Client: This site offers an exposed strand edge, flanked by greasy helical surfaces with charged residues nearby. How does a minibinder satisfy backbone hydrogen bonds, hydrophobic packing and charge at once? The target is an enoyl-CoA hydratase/carnithine racemase from Eubacteriales.

Target sequence: MLTTFDSAVVTVEDKTIAVVSVKPGVFQNSFNASMVIKGLLPAFPGMPVMLMTIDPKGNPAFFGRSDLILLLESIDIKQASWKEVKADIDLTNSCPMKEDEQ

Starting binder: SKYKKIKKLVEDYQAGTKDLIIEIELGIGKIEIEVVKVDGKAFTEKDLKYILKMAKDLDSFLKKLGINHEMTALYDLKKKKITIFILYYNFND

Predicted structure:
Amino acid sequence: MLTTFDSAVVTVEDKTIAVVSVKPGVFQNSFNASMVIKGLLPAFPGMPVMLMTIDPKGNPAFFGRSDLILLLESIDIKQASWKEVKADIDLTNSCPMKEDEQ
Amino acid sequence: SKYKKIKKLVEDYQAGTKDLIIEIELGIGKIEIEVVKVDGKAFTEKDLKYILKMAKDLDSFLKKLGINHEMTALYDLKKKKITIFILYYNFND
């Protein structure tokens, strides 16, 4: 299933990182978040993927490789060039279910 | 057990700092390590380097034990908390 995400590709200290904005529910389960990253990798060949969420008050949270967290601290991610990307992620079907259907 | 050895490494890092609170939780196929500052302040660059050094030592230790794993982190800037997740694939060792 193709799912649309907002993404930004940033370069910090000669490393190119894809930062992908997701809904907060993705971060409730680290297995689910890791599977989302794996599903996004084909859309960003040759670069690591980090997930980001911003709450309604503008507070960010980041998930991904532990060695990349410091690099994201050094940039203003809100000022990055955000664009849409589509990725085939079956496990994102775990999106928060508020359905009155099964 | 392998969990005891991992727990001891984390406890050694807790003992090596007066500025950070480091707690480990064990789960099915998952190990979580939560880090906050003692006084609730934001992490400094020195704090982040200390946390990353712990993560690197854990990664090396897991490799020496022959445990296939992935190591990720959640950095929540509002809560001023870092959680390290170790996802390992050898549930039935």
């Amino acid at each position: 299933m193709l799912t649309t995400f907002d993404s930004a590709v940033v370069t910090v200290e000669d490393k190119t990182i894809a930062v992908v904005s997701v809904k907060p529910g993705v971060f409730q389960n680290s297995f689910n978040a890791s599977m989302v990253i794996k599903g996004l990798l084909p859309a960003f060949p040759g670069m690591p993927v980090m997930l980001m969420t911003i709450d309604p008050k503008g507070n960010p949270a980041f998930f991904g490789r532990s060695d990349l967290i410091l690099l994201l601290e050094s940039i203003d991610i809100k000022q990055a060039s955000w664009k849409e990307v589509k990725a085939d992620i079956d496990l994102t079907n775990s999106c928060p279910m508020k359905e009155d259907e099964q | 057990s392998k969990y005891k050895k991992i727990k001891k490494l984390v406890e050694d890092y807790q003992a090596g700092t007066k500025d950070l609170i480091i707690e480990i939780e064990l789960g099915i196929g998952k190990i979580e390590i939560e880090v906050v500052k003692v006084d609730g302040k934001a992490f400094t660059e020195k704090d982040l380097k200390y946390i990353l050094k712990m993560a690197k030592d854990l990664d090396s230790f897991l490799k020496k034990l022959g445990i296939n794993h992935e190591m990720t982190a959640l950095y929540d800037l509002k809560k001023k908390k870092i959680t390290i997740f170790i996802l390992y694939y050898n549930f039935n060792d």

Consultant: The binder pairs its third strand with target F62 and G64, while neighbouring strands and its second helix cover the flanks. All structures and binding effects here are computed, and none is tested experimentally. Each round edits the baseline, the best binder so far.

Client: Relative to the start, would T72→Y be expected to raise or lower binding?

Consultant: Raise it greatly, most likely. On the pairing strand, threonine touches target F63 and G64. Tyrosine keeps both and reaches S34 and I37 on a target helix, so its ring probably fills space that threonine leaves empty. Y72 joins the baseline.

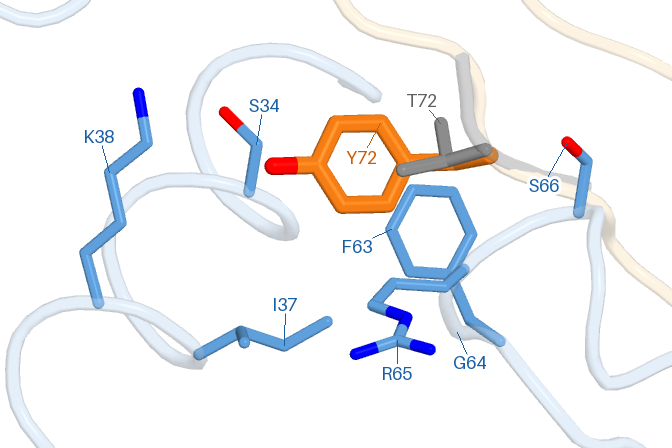
T72→Y beside target S34, I37, F63 and G64, with the old side chain gray, the new one orange and target residues blue. In every panel, a dashed line is a polar contact in that particular model; the description keeps to bonds found in a majority of the models.

Client: Can L87→Y be regarded as beneficial?

Consultant: No, it is predicted to be strongly detrimental. Leucine, on the fourth strand, rests against target S30 and F31. Tyrosine hydrogen-bonds to that serine and to the phenylalanine's backbone, but binder K30 loses target F31. The bulk may disturb more than the new bonds repay, and L87 stays.

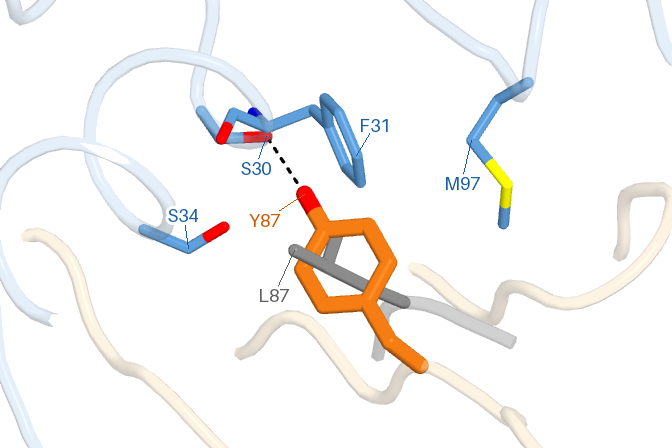
L87→Y with target S30, F31 and S34.

Client: In short, what is the expected effect of L52→Y?

Consultant: Essentially none. Either side chain on the second helix meets target D67 and L70, although binder L48 loses target L70 in the variant. The ring finds no new partner, so leucine remains.

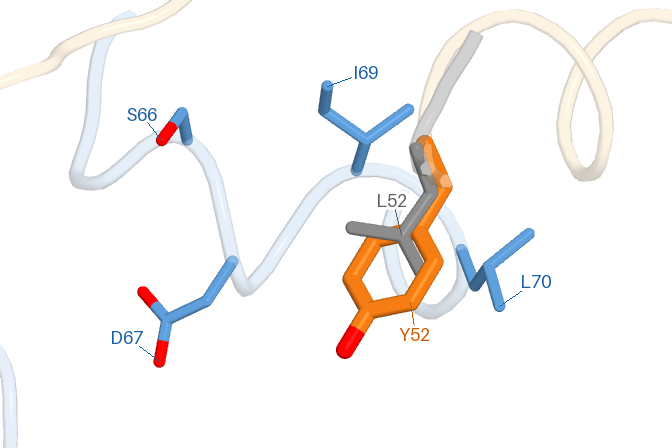
L52→Y with target D67 and L70.

Client: Which direction does affinity move with F43→W + Y72→E + L74→F?

Consultant: Sharply downward, by prediction. In the baseline, loop residue F43 grazes target E73, Y72 spans the target's helix and strand, and L74 lies against target F27 and F63. The variant has no reliable placement, so its contacts are unknown. Replacing the useful Y72 ring with a charge is a plausible cause, but no edit is isolated.

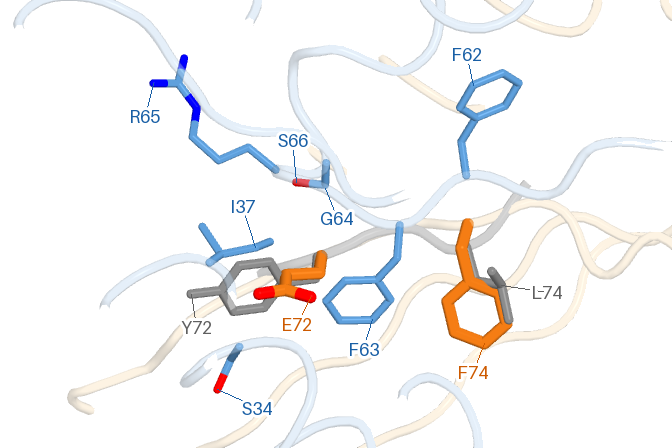
Y72→E + L74→F, laid onto the earlier design's pose, near target S34, I37, F62 and F63.

Client: Does L48→I + D76→Y favour binding or disfavour it?

Consultant: It is predicted to disfavour it heavily. Beforehand, helical L48 touches target I69, L70 and E73, and D76 on the pairing strand touches target A61. Afterwards the complex is too uncertain for contacts to explain the loss.

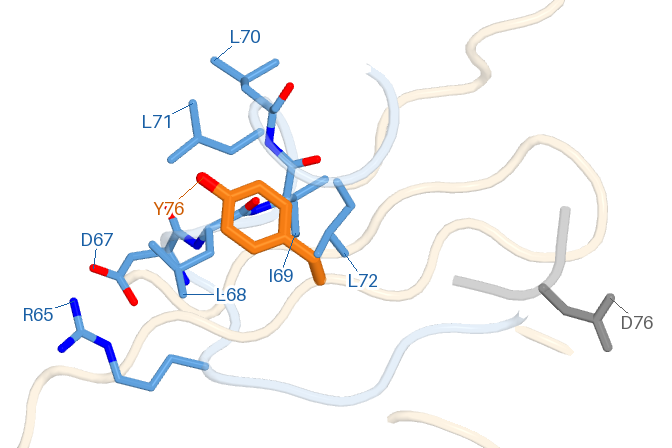
D76→Y, laid onto the earlier design's pose, with target R65, D67, I69 and L70.

Client: Would E70→S + M71→F raise or lower binding?

Consultant: Lower it, in the models. Both sit early in the pairing strand. Serine gives up E70's salt bridge to target K38, and phenylalanine only brushes target S66, where M71 makes a backbone hydrogen bond. Either loss could matter, and a new hydrogen bond from Y72 to target S34 apparently cannot compensate.

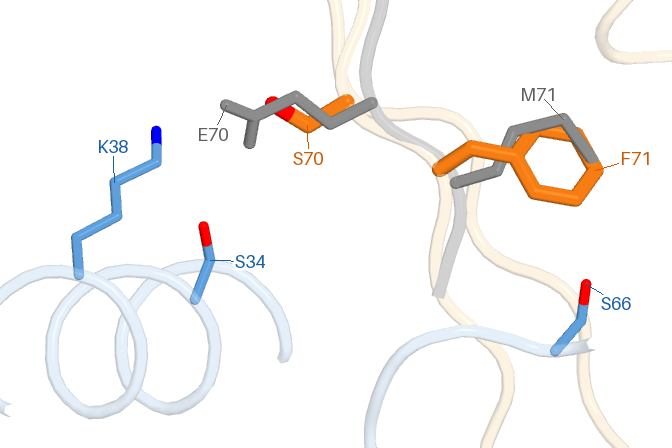
E70→S + M71→F with target S34, K38 and S66.

Client: Is I28→L beneficial for engaging the target?

Consultant: No, it is predicted to be inconsequential. This loop residue trades contact with target M97 for target E99. Similar side chains seem interchangeable at this margin, and I28 is retained.

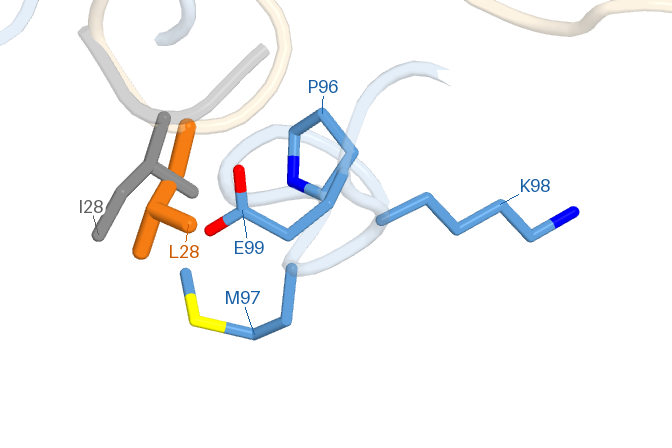
I28→L with target M97 and E99.

Client: For my report, what is the expected effect of I28→M + L74→F + K78→V?

Consultant: It is expected to diminish binding severely. Methionine leaves target M97 and scarcely reaches target F31. Phenylalanine adds target A61 and F62 to leucine's partners, while valine keeps target N59 but loses the salt bridge to target D55. The second helix also sheds contacts with target D67 and L70. The larger ring might shift the binder, though the blame cannot be divided.

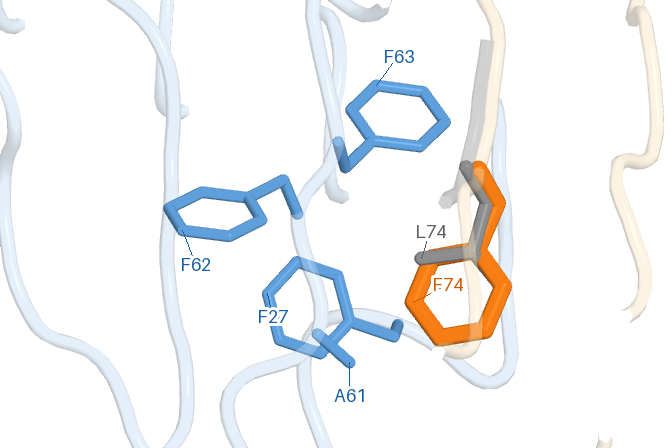
L74→F among target F27, A61, F62 and F63.

Client: Which way does affinity go with G29→V + Y75→I?

Consultant: Far downward, as computed. Valine presses on target F31, which the loop glycine only skims. Isoleucine preserves the backbone bond to target F62, but packs against target F62 and I69 instead of L72. Binder K49, L52 and D76 each lose a contact, suggesting that a crowded loop, a missing ring or both unsettle the fit.

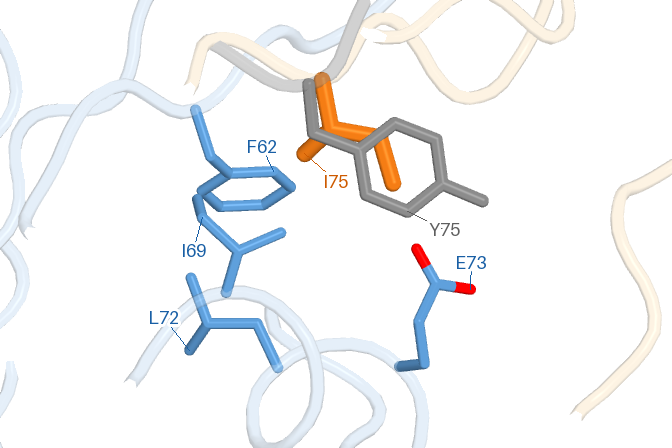
Y75→I with target F62, I69, L72 and E73.

Client: Does A55→I + K78→G favour binding or disfavour it?

Consultant: Favours it, the predictions say. On the second helix, isoleucine settles against target S66, which alanine hardly reaches. Binder I51 gains target I69, and M71 bonds to the backbone of target S66. The loop glycine gives up lysine's salt bridge to target D55. Better helix packing may outweigh that loss, and both edits enter the baseline.

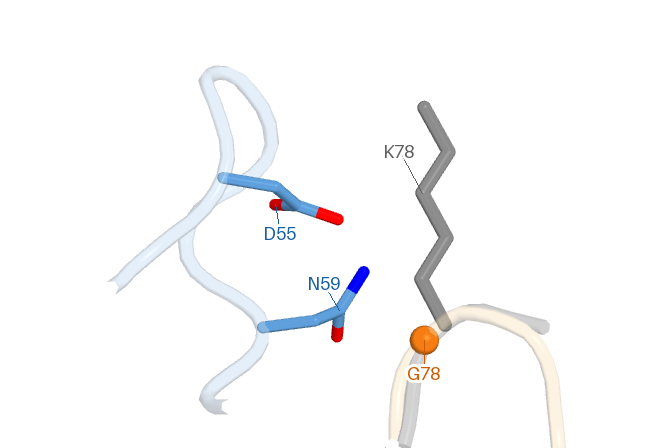
K78→G with target D55 and N59.

Client: Relative to that baseline, would L48→K + I82→L + Y88→L raise or lower binding?

Consultant: Raise it, by prediction. Lysine keeps leucine's contact with target L70 and adds a salt bridge to target E73: its hydrocarbon stem suits the first and its charged tip the second. On the fourth strand, residue 82 goes from grazing target I69 to packing against target L70, while residue 88 has no lasting contact either way. Binder I51 and Y75 also gain target L70. All three edits carry forward.

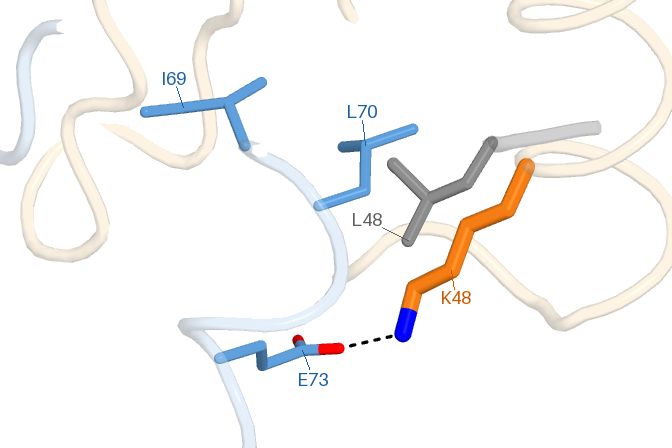
L48→K with target I69, L70 and E73.

Client: Can the reversal G78→K be regarded as beneficial?

Consultant: No, its modelled effect is negligible. Glycine barely meets the target, whereas lysine regains the salt bridge to target D55 and contact with target N59; binder D76 loses target A61. Water may compete with this charge pair. G78 stays, and A55→I now looks the likelier source of their joint gain.

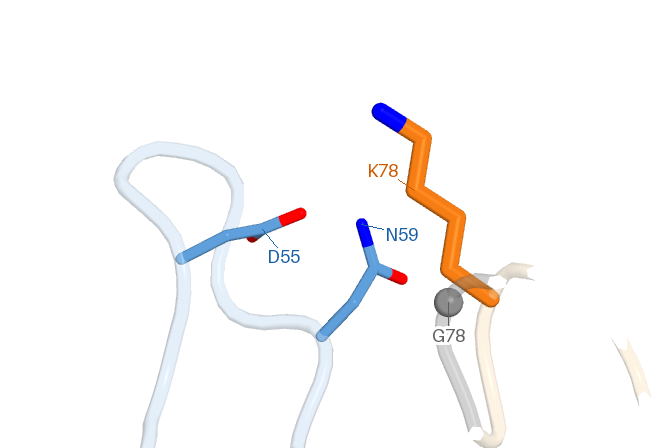
G78→K with target D55 and N59.

Client: Briefly, what should L52→F + Y75→W + L87→I do to binding?

Consultant: It is expected to diminish it. Residue 52 keeps target D67 but loses target L70. Tryptophan holds the strand pairing but lacks tyrosine's hydrogen bond to target E73. Residue 87 loses target S30, and binder K30 loses target F31. Any of these could contribute.

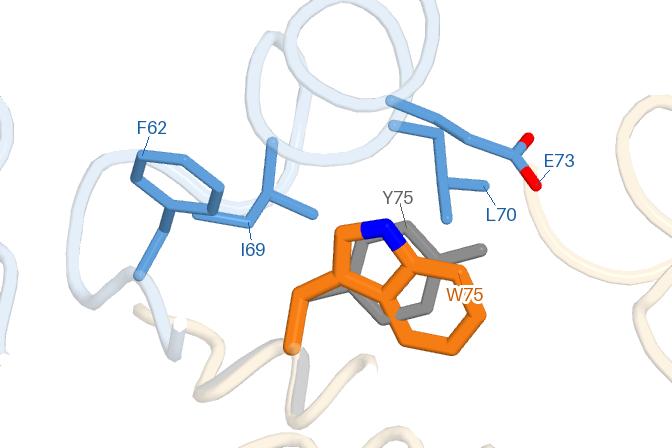
Y75→W with target F62, I69, L70 and E73.

Client: Where does affinity move with S60→K + H69→F?

Consultant: Nowhere much, in the models. Neither position, on the second helix and third strand respectively, holds a steady target contact before or after. Binder M71 gains a touch on target S66, but the baseline stands.

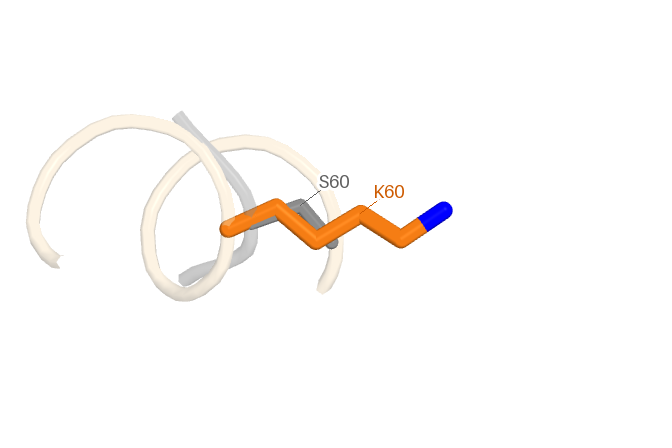
S60→K, with no target residue near enough to draw.

Client: Does K48→L favour binding or disfavour it?

Consultant: Disfavours it, as computed. Leucine touches target I69, L70 and E73 but cannot form lysine's salt bridge, and binder I51, L77 and L82 each lose a contact. This single reversal shows that K48 itself contributes, perhaps because its charge pair holds the surrounding packing in place. Lysine stays.

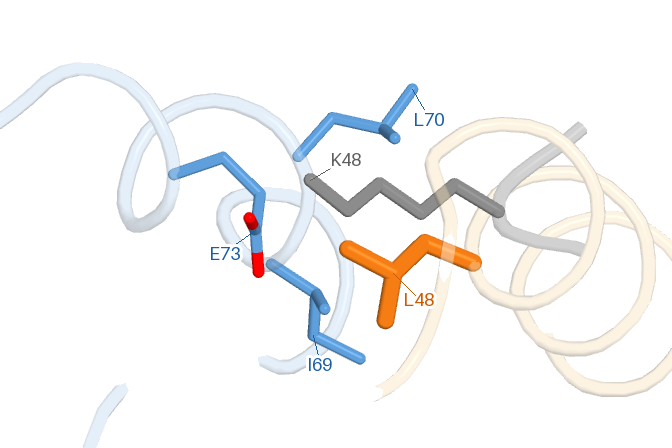
K48→L with target I69, L70 and E73.

Client: Would I51→L be expected to raise or lower binding?

Consultant: Neither, most likely. Isoleucine on the second helix rests on target L70, while leucine only skims it. Several other binder residues cover that side chain, which may cushion the change. I51 remains.

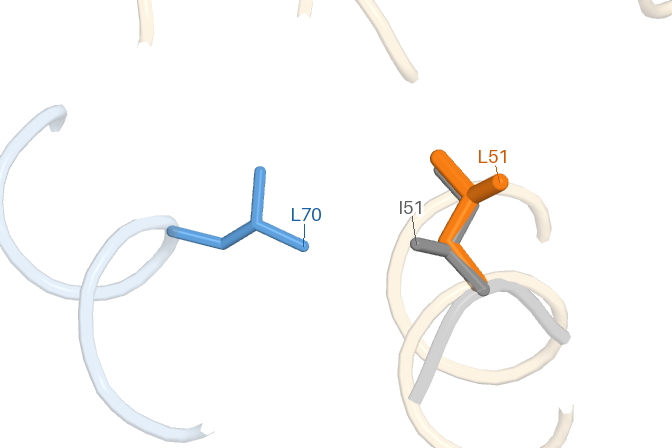
I51→L beside target L70.

Client: Can K30→Y + A73→M + Y89→Q be counted as beneficial?

Consultant: No, it is predicted to be very detrimental. K30 on the second strand and Y89 in a loop both touch target F31, and neither replacement keeps a stable contact. Methionine retains the backbone bond to target G64, but shifts from target S66 and I69 to I69 and L70, while binder I51 and I55 lose contacts. Uncovering the aromatic ring and crowding alanine's niche are both plausible causes.

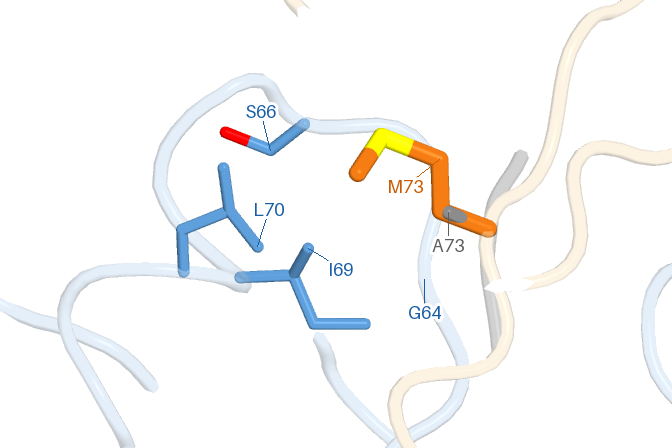
A73→M with target G64, S66, I69 and L70.

Client: What is the expected effect of I51→W + Y75→L?

Consultant: Weaker predicted binding. Tryptophan still meets target L70. Leucine keeps the backbone bond and target I69, but loses target L70 and the hydrogen bond to target E73. Binder L52, L77 and L82 lose contacts too. Every variant replacing Y75 fares worse, which suggests tyrosine matters, though it is never changed alone.

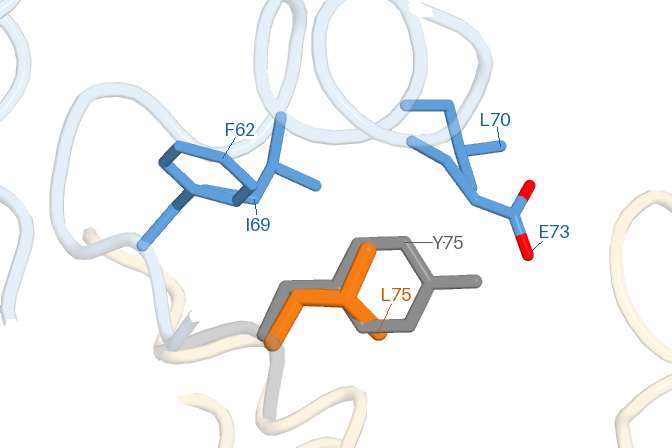
Y75→L with target F62, I69, L70 and E73.

Client: Which direction does affinity take with L52→Q?

Consultant: It stays about level, by prediction. Glutamine only brushes target D67 and L70, where leucine packs. Since tyrosine is also neutral here, the position seems to contribute little. L52 is kept.

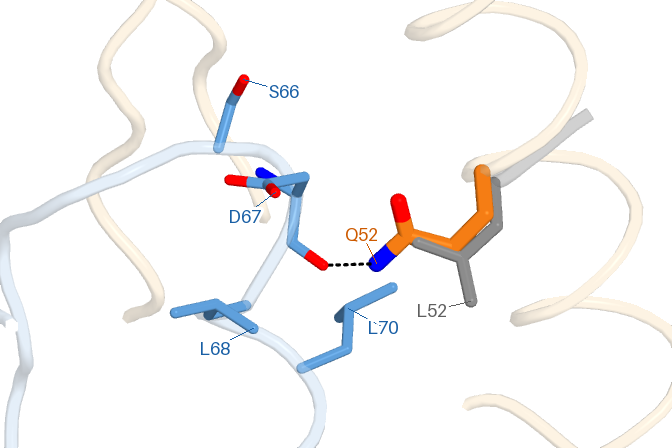
L52→Q with target S66, D67 and L70.

Client: Which design comes out best overall?

Consultant: The one carrying L48→K + A55→I + T72→Y + K78→G + I82→L + Y88→L. Its interface is modelled with confidence, and it is predicted to bind far better than the start.

Its sequence: SKYKKIKKLVEDYQAGTKDLIIEIELGIGKIEIEVVKVDGKAFTEKDKKYILKMIKDLDSFLKKLGINHEMYALYDLGKKKLTIFILLYNFND

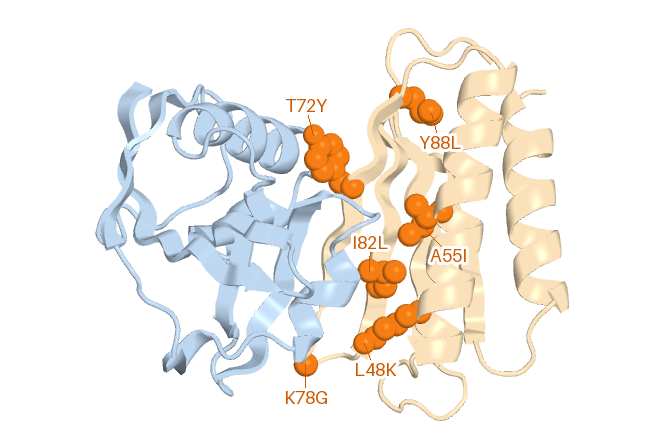
The whole final complex, with the target pale blue, the binder pale orange and side chains that differ from the start as orange spheres.

Client: So what does this target want from a binder?

Consultant: The predictions favour a paired strand, with the backbones of binder A73, Y75 and L77 bonded to target G64, F62 and P60. The clearest side-chain preferences are tyrosine at binder position 72, reaching target S34 and I37; lysine at 48, pairing with target E73; and leucine over tyrosine at 87.

Around these, binder L74 and F85 cover target F63, K30 and Y89 cover target F31, I55 meets target S66, and L82 meets target L70. Combined edits suggest, less firmly, keeping binder positions 29 and 73 small, leucine at 74, tyrosine at 75 for target E73, and glutamate at 70 for target K38. Binder positions 28, 51, 52 and 78 tolerate the single edits tried.

The models argue against adding bulk where the fit is already close, uncovering target F31, or giving up the polar bonds to target E73. They also caution against trusting a new hydrogen bond or salt bridge that comes at the expense of neighbouring packing.